Engineer: The surface our nanobody covers is mostly helical, with nonpolar side chains lying alongside charged ones. It belongs to a DNA mimic protein DMP19 C-terminal domain-containing protein from Pseudomonadota.

The target sequence is: MKGAGWTLDALSDEDQQLVALWRMEADINNGGFMQFQCNWGDPTCQLALRALQAMGAMQTHAILAGMRGLLDRLEDDPAIEELADLYDALSEDEQQALEAFEDAYFERPEDLARLGLLHFGAERL

The starting binder is: QVQLVESGGGLVQAGGSLRLSCTASGRTSGIDEMAWFRQAPGKERDRVSAIWTVVGATWYHDSVKGRFTISRDNAKNTVYLQMNSLKPEDTAVYYCAARDGLEPGSYGSMDYWGQGTQVTVSS

In silico complex, binder last:
């Protein structure tokens, strides 16, 4: 479900950022960055990047930005409609880079739950 | 702003080697990718190689894999492209480019570009 993040438009920017962070965590933990990107698209990824920066999660921000950067070559490819298509479109170098980025993500350089609470407030999380 | 300056281009015989350099200056702390592109006359600009600075992973276009090596010297804010076994089809203007991960834009966008350095490979 690529690009399905348009339903967020009714939310405040801060609430959009919270939803994007939740989607990021749920999908990367379940099926990696490609699942996150395939399900929600680049607009949700960019919202998550803004949220990570606003929270001060700069190591996680750099990792997510790097994984997003792997897609630079694949922009606007109409043949990519599902997760298997997206992963198979990456070169061997890009797949290895993605693995390195995901390893770095799963080392959990920041406590995102704590940072989210501090920045967005407890009642929102 | 970031400024990128390339150097190291020139004329070389087929089979020879060149090393390109790209030095970044300005607000470089957000740079999370540096890449080399090339453009031959009448052709589109093509991505040649990239380095993702956070994890050190590298990427190479199939046409240069095994012949070109990208590397980075963080102390000098400099990225290199070692080009070995050069062929006439490698003749192009080579551009350094960088992406600022703090200001993400559209896919495929590099935020900063150098002016380019000419590489000419004679047979």
């Amino acid at each position: 479900m690529k690009g399905a993040g348009w339903t967020l438009d009714a939310l405040s920017d801060e609430d959009q950022q919270l939803v994007a962070l939740w989607r990021m965590e749920a999908d990367i933990n379940n099926g990696g960055f490609m699942q996150f990107q395939c399900n929600w698209g680049d607009p949700t990824c960019q919202l998550a990047l803004r949220a990570l920066q606003a929270m001060g999660a700069m190591q996680t921000h750099a990792i997510l930005a790097g994984m997003r950067g792997l897609l630079d070559r694949l922009e606007d490819d109409p043949a990519i409609e599902e997760l298997a298509d997206l992963y198979d479109a990456l070169s061997e170098d890009e797949q290895q880079a993605l693995e390195a980025f995901e390893d770095a993500y799963f080392e959990r350089p920041e406590d995102l739950a704590r940072l989210g609470l501090l920045h967005f407030g407890a009642e929102r999380l | 702003q970031v400024q990128l300056v390339e150097s190291g281009g020139g004329l070389v015989q087929a089979g020879g080697s060149l090393r390109l350099s790209c030095t970044a200056s300005g607000r470089t702390s957000g740079i999370d990718e540096m890449a080399w592109f090339r453009q031959a006359p009448g052709k589109e600009r093509d991505r040649v190689s990239a380095i993702w600075t956070v994890v050190g992973a590298t990427w190479y276009h199939d046409s240069v894999k095994g012949r070109f090596t990208i590397s980075r010297d963080n102390a000098k804010n400099t990225v290199y492209l070692q080009m070995n076994s050069l062929k006439p089809e490698d003749t192009a203007v080579y551009y350094c480019a960088a992406r600022d991960g703090l200001e993400p834009g559209s896919y495929g966008s590099m935020d900063y570009w150098g002016q380019g350095t000419q590489v000419t490979v004679s047979s």

How do they meet?

Analyst: All structures and binding effects here are computed, and none is measured. Numbering is sequential along each chain, not by an antibody scheme.

In the binder's CDR2 loop, Trp52, Val54, Val55 and Ala57 cover a nonpolar patch made of target Ala62, Leu70, Ala97, Ala100 and Phe101. Binder Trp59, Tyr60 and Lys65 gather around target Asp93. The CDR3 loop reaches a more polar area that includes target Asp42, Arg68, Asp72 and Glu75.

Engineer: Each round builds on the running best. What does M34I, in CDR1, do?

Analyst: It is computed to be favorable, and Ile34 enters the running best. Neither methionine nor isoleucine keeps up a contact with the target, so the contacts don't explain the gain. The branched side chain may support the loop differently.

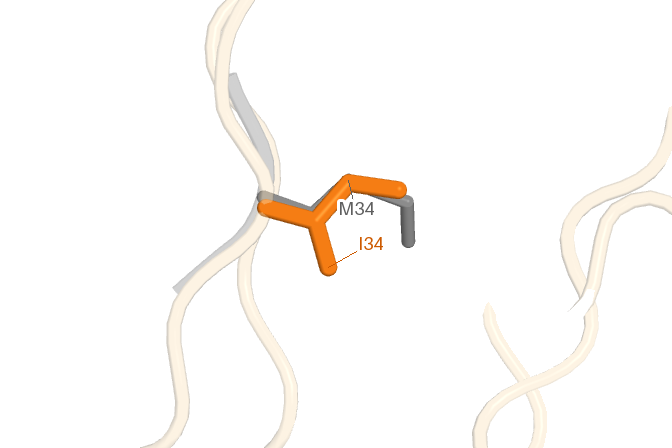
The M34I site, with no target residue near enough to draw; close-ups show the old side chain in gray, the new one in orange and target residues in blue. In every panel, a dashed line is a polar contact in that particular model; the text counts only contacts that most of the models share.

Engineer: What about G108H, in CDR3?

Analyst: Predicted affinity is much lower, so Gly108 stays. Its backbone forms a hydrogen bond with the backbone of target Asp72, whereas the histidine variant cannot be placed reliably. Such a close approach may leave no room for a ring, or it may need a turn that glycine makes easily.

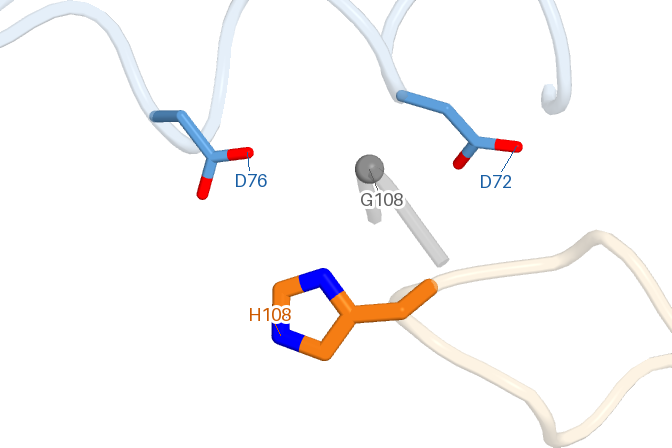
The G108H change with target Asp72 and Asp76.

Engineer: How does V54M fare in CDR2?

Analyst: It comes out far behind in the prediction and is dropped. Binder Val54 rests against target Ala62 and Phe101, and with methionine no dependable arrangement emerges. Both residues are nonpolar, which suggests that the short, branched shape of valine matters.

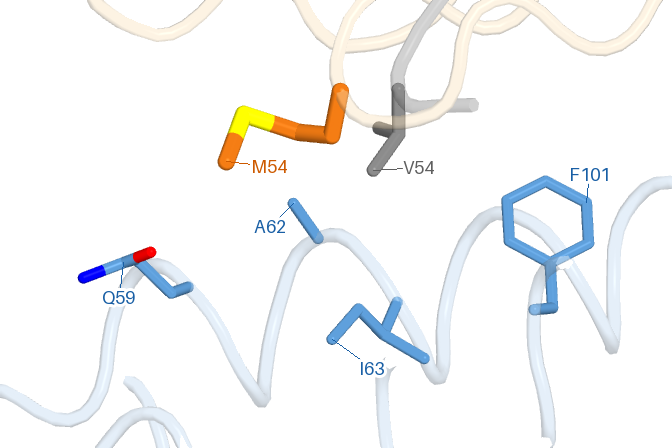
The V54M change with target Gln59, Ala62, Ile63 and Phe101.

Engineer: And E33Y, in CDR1?

Analyst: The modelled interaction gets much weaker, and the running best keeps Glu33. That glutamate lies near target Asp72, so removing its like charge might seem helpful. Yet the tyrosine variant has no clear placement, and the contacts leave the loss unexplained. The ring may be too bulky for this spot.

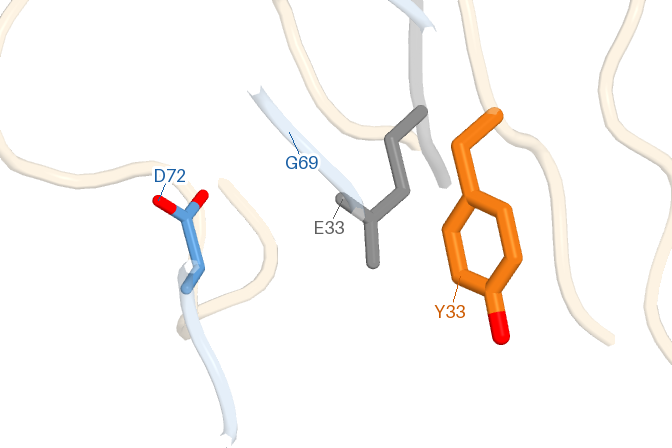
The E33Y change beside target Gly69 and Asp72.

Engineer: What happens with L102F, in CDR3?

Analyst: The predicted effect is negative, so Leu102 remains. Leucine only grazes target Gln53, Met58 and His61, while phenylalanine settles against them. Elsewhere, binder Asp32 gains contact with target Ala65, but binder Val54 loses target Phe101. The larger ring may improve its own fit at the cost of shifting CDR2 on the nonpolar patch.

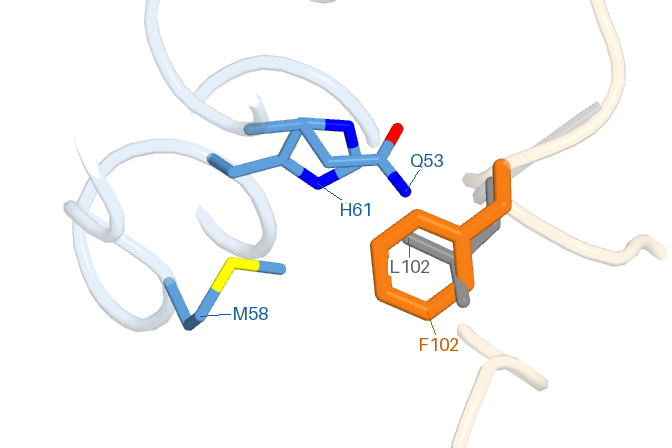
The L102F change with target Gln53, Met58 and His61.

Engineer: Staying in CDR3, how about M110L?

Analyst: That is computed to be strongly unfavorable, and Met110 is retained. The methionine makes only glancing contact with target Asp72, yet the leucine variant finds no trustworthy position. So light a contact hardly accounts for the result. Perhaps methionine helps hold CDR3 in shape.

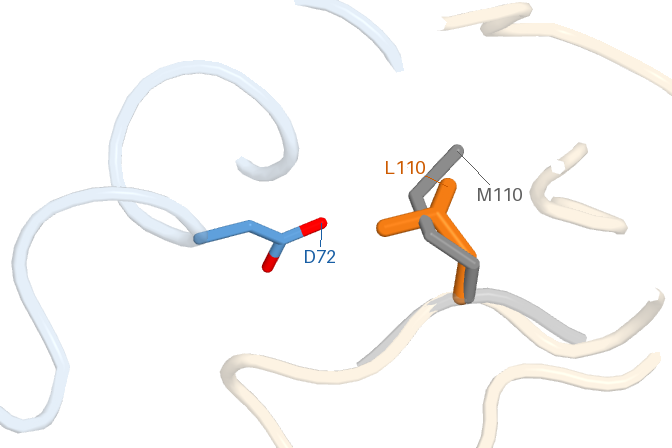
The M110L change near target Asp72.

Engineer: What does the prediction say about W52Y, in CDR2?

Analyst: The modelled interaction gets stronger, and Tyr52 joins Ile34 in the running best. Tyrosine lies against target Leu70, Ala97 and Phe101, just as tryptophan does. The differences are elsewhere: binder Glu33 is no longer close to target Asp72, nor binder Arg99 to target Arg68, and binder Trp59 loses contact with target Arg73. The smaller ring may let the binder settle with less repulsion between like charges while still covering the patch.

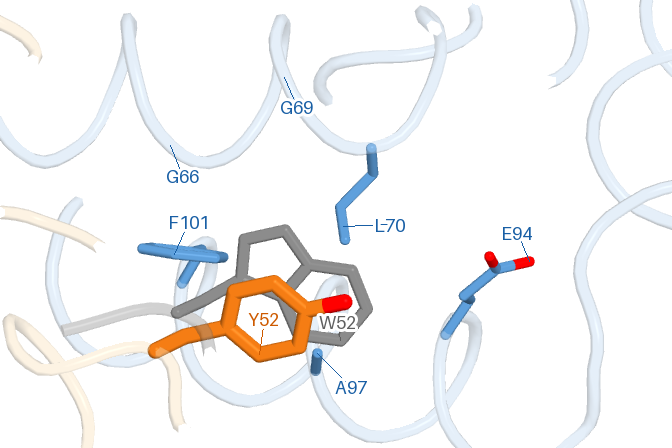
The W52Y change with target Gly66, Gly69, Leu70, Glu94, Ala97 and Phe101.

Engineer: And V55S, in the same loop?

Analyst: Predicted affinity is far lower, so Val55 stays. Valine sits against target Ala100 and Phe101, but where the serine variant sits is uncertain. A small hydroxyl side chain probably covers less of that nonpolar surface and is costly to bury without a hydrogen-bond partner.

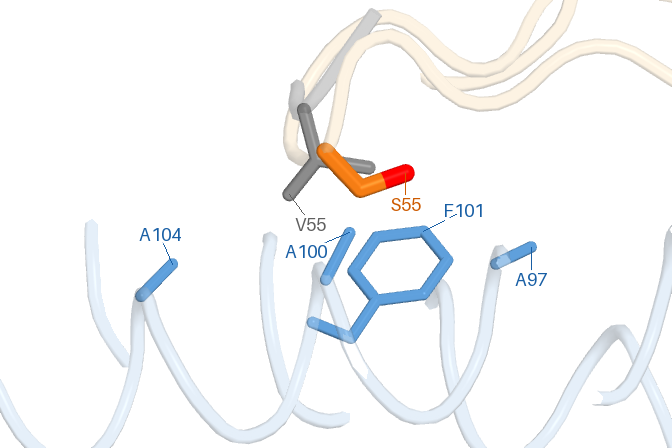
The V55S variant laid onto the earlier design's pose, with target Ala97, Ala100, Phe101 and Ala104.

Engineer: How does the round with Y107V, in CDR3, turn out?

Analyst: The predicted effect is strongly negative, and Tyr107 is kept. In the running best, this tyrosine touches target Ala65, while valine instead meets target Asp72 and Glu75. A short nonpolar side chain is plausibly a poor partner for those acids. However, tyrosine has different neighbors here than in the starting design, so its exact role is uncertain.

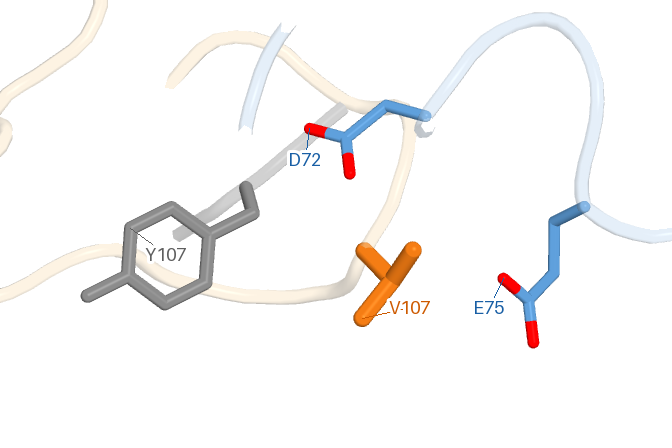
The Y107V change, with the old binder laid onto the new pose beside target Asp72 and Glu75.

Engineer: Back in CDR2, what does Y52G do?

Analyst: It comes out far behind in the prediction, leaving the running best as it is. Glycine removes the ring that covers target Leu70, Ala97 and Phe101, and no convincing complex results. It likely leaves a gap and loosens the loop.

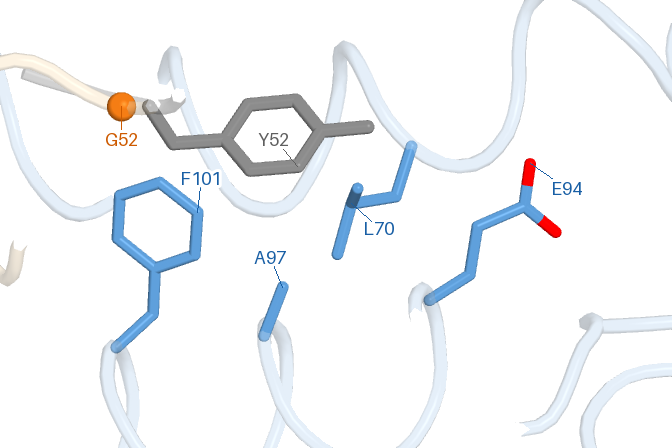
The Y52G variant laid onto the earlier design's pose, with target Leu70, Glu94, Ala97 and Phe101.

Engineer: What about Y52L?

Analyst: The modelled interaction becomes much weaker, so tyrosine stays. Leucine is chemically suited to target Leu70, Ala97 and Phe101, yet this variant also lacks a reliable placement. Since tryptophan and tyrosine both engage those residues, the site seems to need the reach and flat face of an aromatic ring.

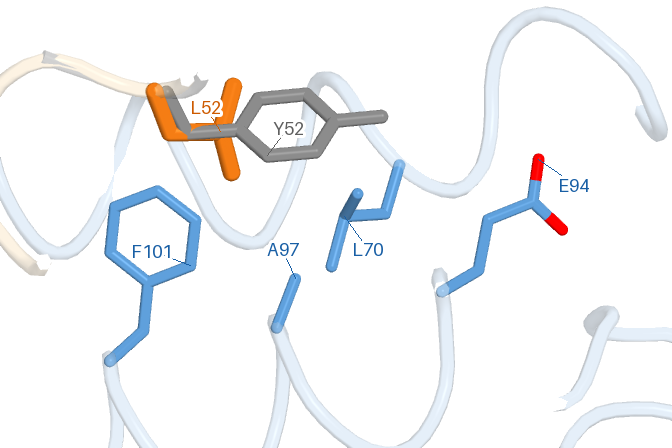
The Y52L variant overlaid on the earlier design's pose, beside target Leu70, Glu94, Ala97 and Phe101.

Engineer: And Y52D?

Analyst: It is computed to be highly unfavorable and is not carried forward. Tyrosine's contacts with the nonpolar patch give way to an ill-defined complex. Aspartate lacks the ring, and it would probably bury a negative charge there, not far from target Glu94.

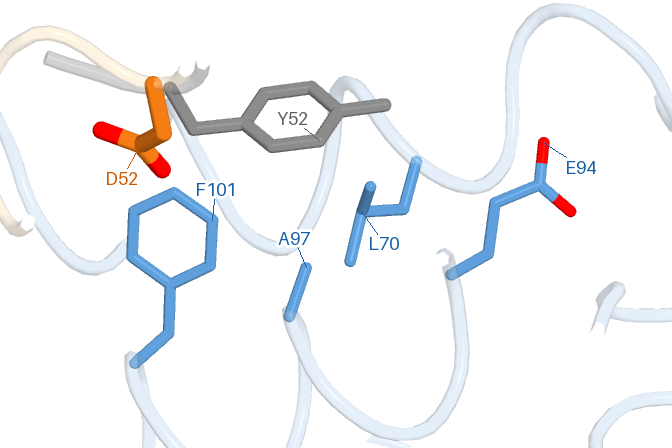
The Y52D variant set onto the earlier design's pose, with target Leu70, Glu94, Ala97 and Phe101.

Engineer: What comes of D32T, in CDR1?

Analyst: Predicted affinity is higher, and the running best now carries Thr32 with Ile34 and Tyr52. Aspartate has no lasting target contact, while threonine lightly brushes target Ala62, Ala65 and Gly66. Contacts also appear between binder Val54 and target Ile63, binder Arg99 and target Asp72, and binder Leu102 and target His61. Removing a charge beside this uncharged stretch of helix may let the neighboring loops sit closer.

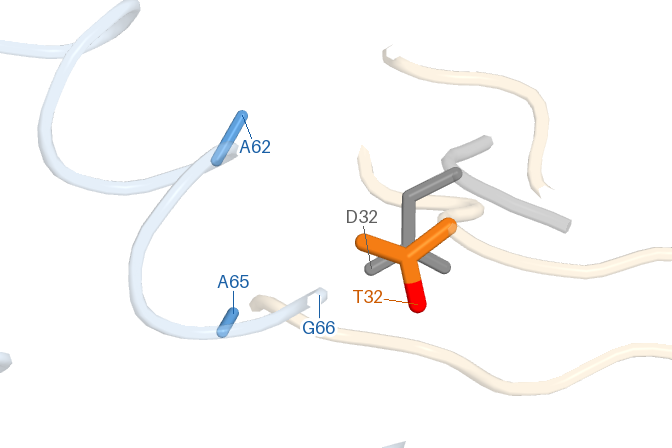
The D32T change with target Ala62, Ala65 and Gly66.

Engineer: How does W59D, in CDR2, compare?

Analyst: It comes out behind in the prediction, so Trp59 remains. Tryptophan forms a hydrogen bond with target Ser91 and lies along target Asp93 and Glu94. Aspartate still touches Asp93, but it loses the hydrogen bond and brings its negative charge close to both acids. Binder Leu102 also loses target His61. Repulsion and reduced coverage probably both contribute.

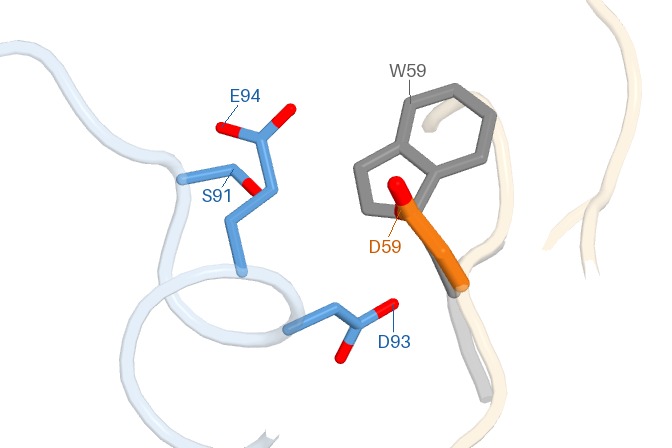
The W59D change with target Ser91, Asp93 and Glu94.

Engineer: And V55L, also in CDR2?

Analyst: The predicted effect is large and negative, and Val55 is retained. Valine fits against target Ala100 and Phe101, whereas the leucine variant cannot be positioned with any certainty. Taken with the serine result, this suggests that the position needs both nonpolar character and a compact shape.

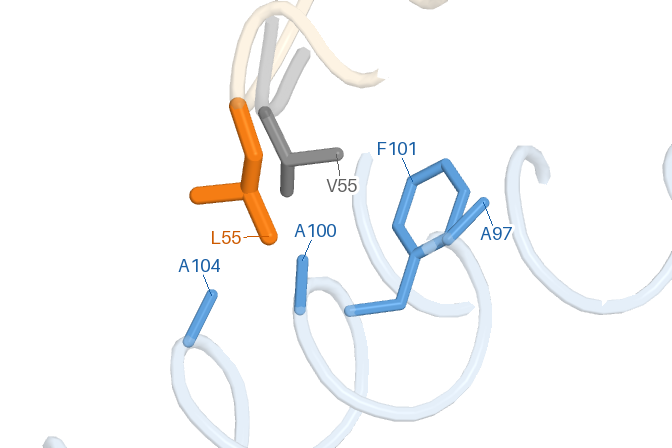
The V55L variant laid onto the earlier design's pose, with target Ala97, Ala100, Phe101 and Ala104.

Engineer: Which design is best overall?

Analyst: The one carrying D32T, M34I and W52Y. It comes out far ahead of the start in the prediction, although confidence in its modelled interface is only moderate.

Its sequence is: QVQLVESGGGLVQAGGSLRLSCTASGRTSGITEIAWFRQAPGKERDRVSAIYTVVGATWYHDSVKGRFTISRDNAKNTVYLQMNSLKPEDTAVYYCAARDGLEPGSYGSMDYWGQGTQVTVSS

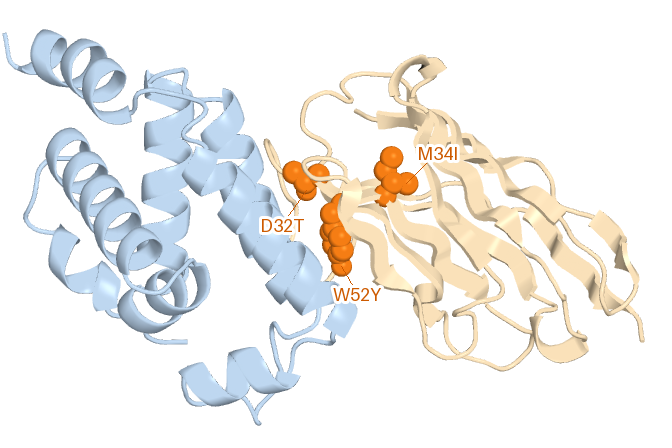
The whole final complex, with the target in pale blue, the binder in pale orange and the side chains changed by D32T, M34I and W52Y as orange spheres.

Engineer: So what does this target want from a binder?

Analyst: The predictions favor a closely fitted CDR2 over the nonpolar patch around target Phe101. That means an aromatic ring at binder position 52, with tyrosine preferred to tryptophan, and compact valines at 54 and 55. Binder Ala57 adds contact with target Ala97.

At the acidic edge, they favor binder Trp59, which hydrogen-bonds to target Ser91, over aspartate. Target Asp93 also takes a backbone hydrogen bond from binder Tyr60 and a salt bridge from binder Lys65, though no round tests those framework positions.

In the final CDR3, the likewise untested Arg99 forms a salt bridge with target Asp72, and binder Leu102 meets target His61. Binder Tyr107 lies against target Asp42, Arg68 and Glu75 and hydrogen-bonds to target Gln46, a setting that appears to suit a large ring with a polar tip.

Binder positions with little side-chain contact matter too: the predictions prefer Thr32, Glu33, Ile34, Gly108 and Met110 to the alternatives tried. They weigh against removing the rings at binder positions 52 and 107, lengthening the valines, making position 55 small and polar, putting rings at 33, 102 or 108, and placing an acid beside target Asp93 and Glu94.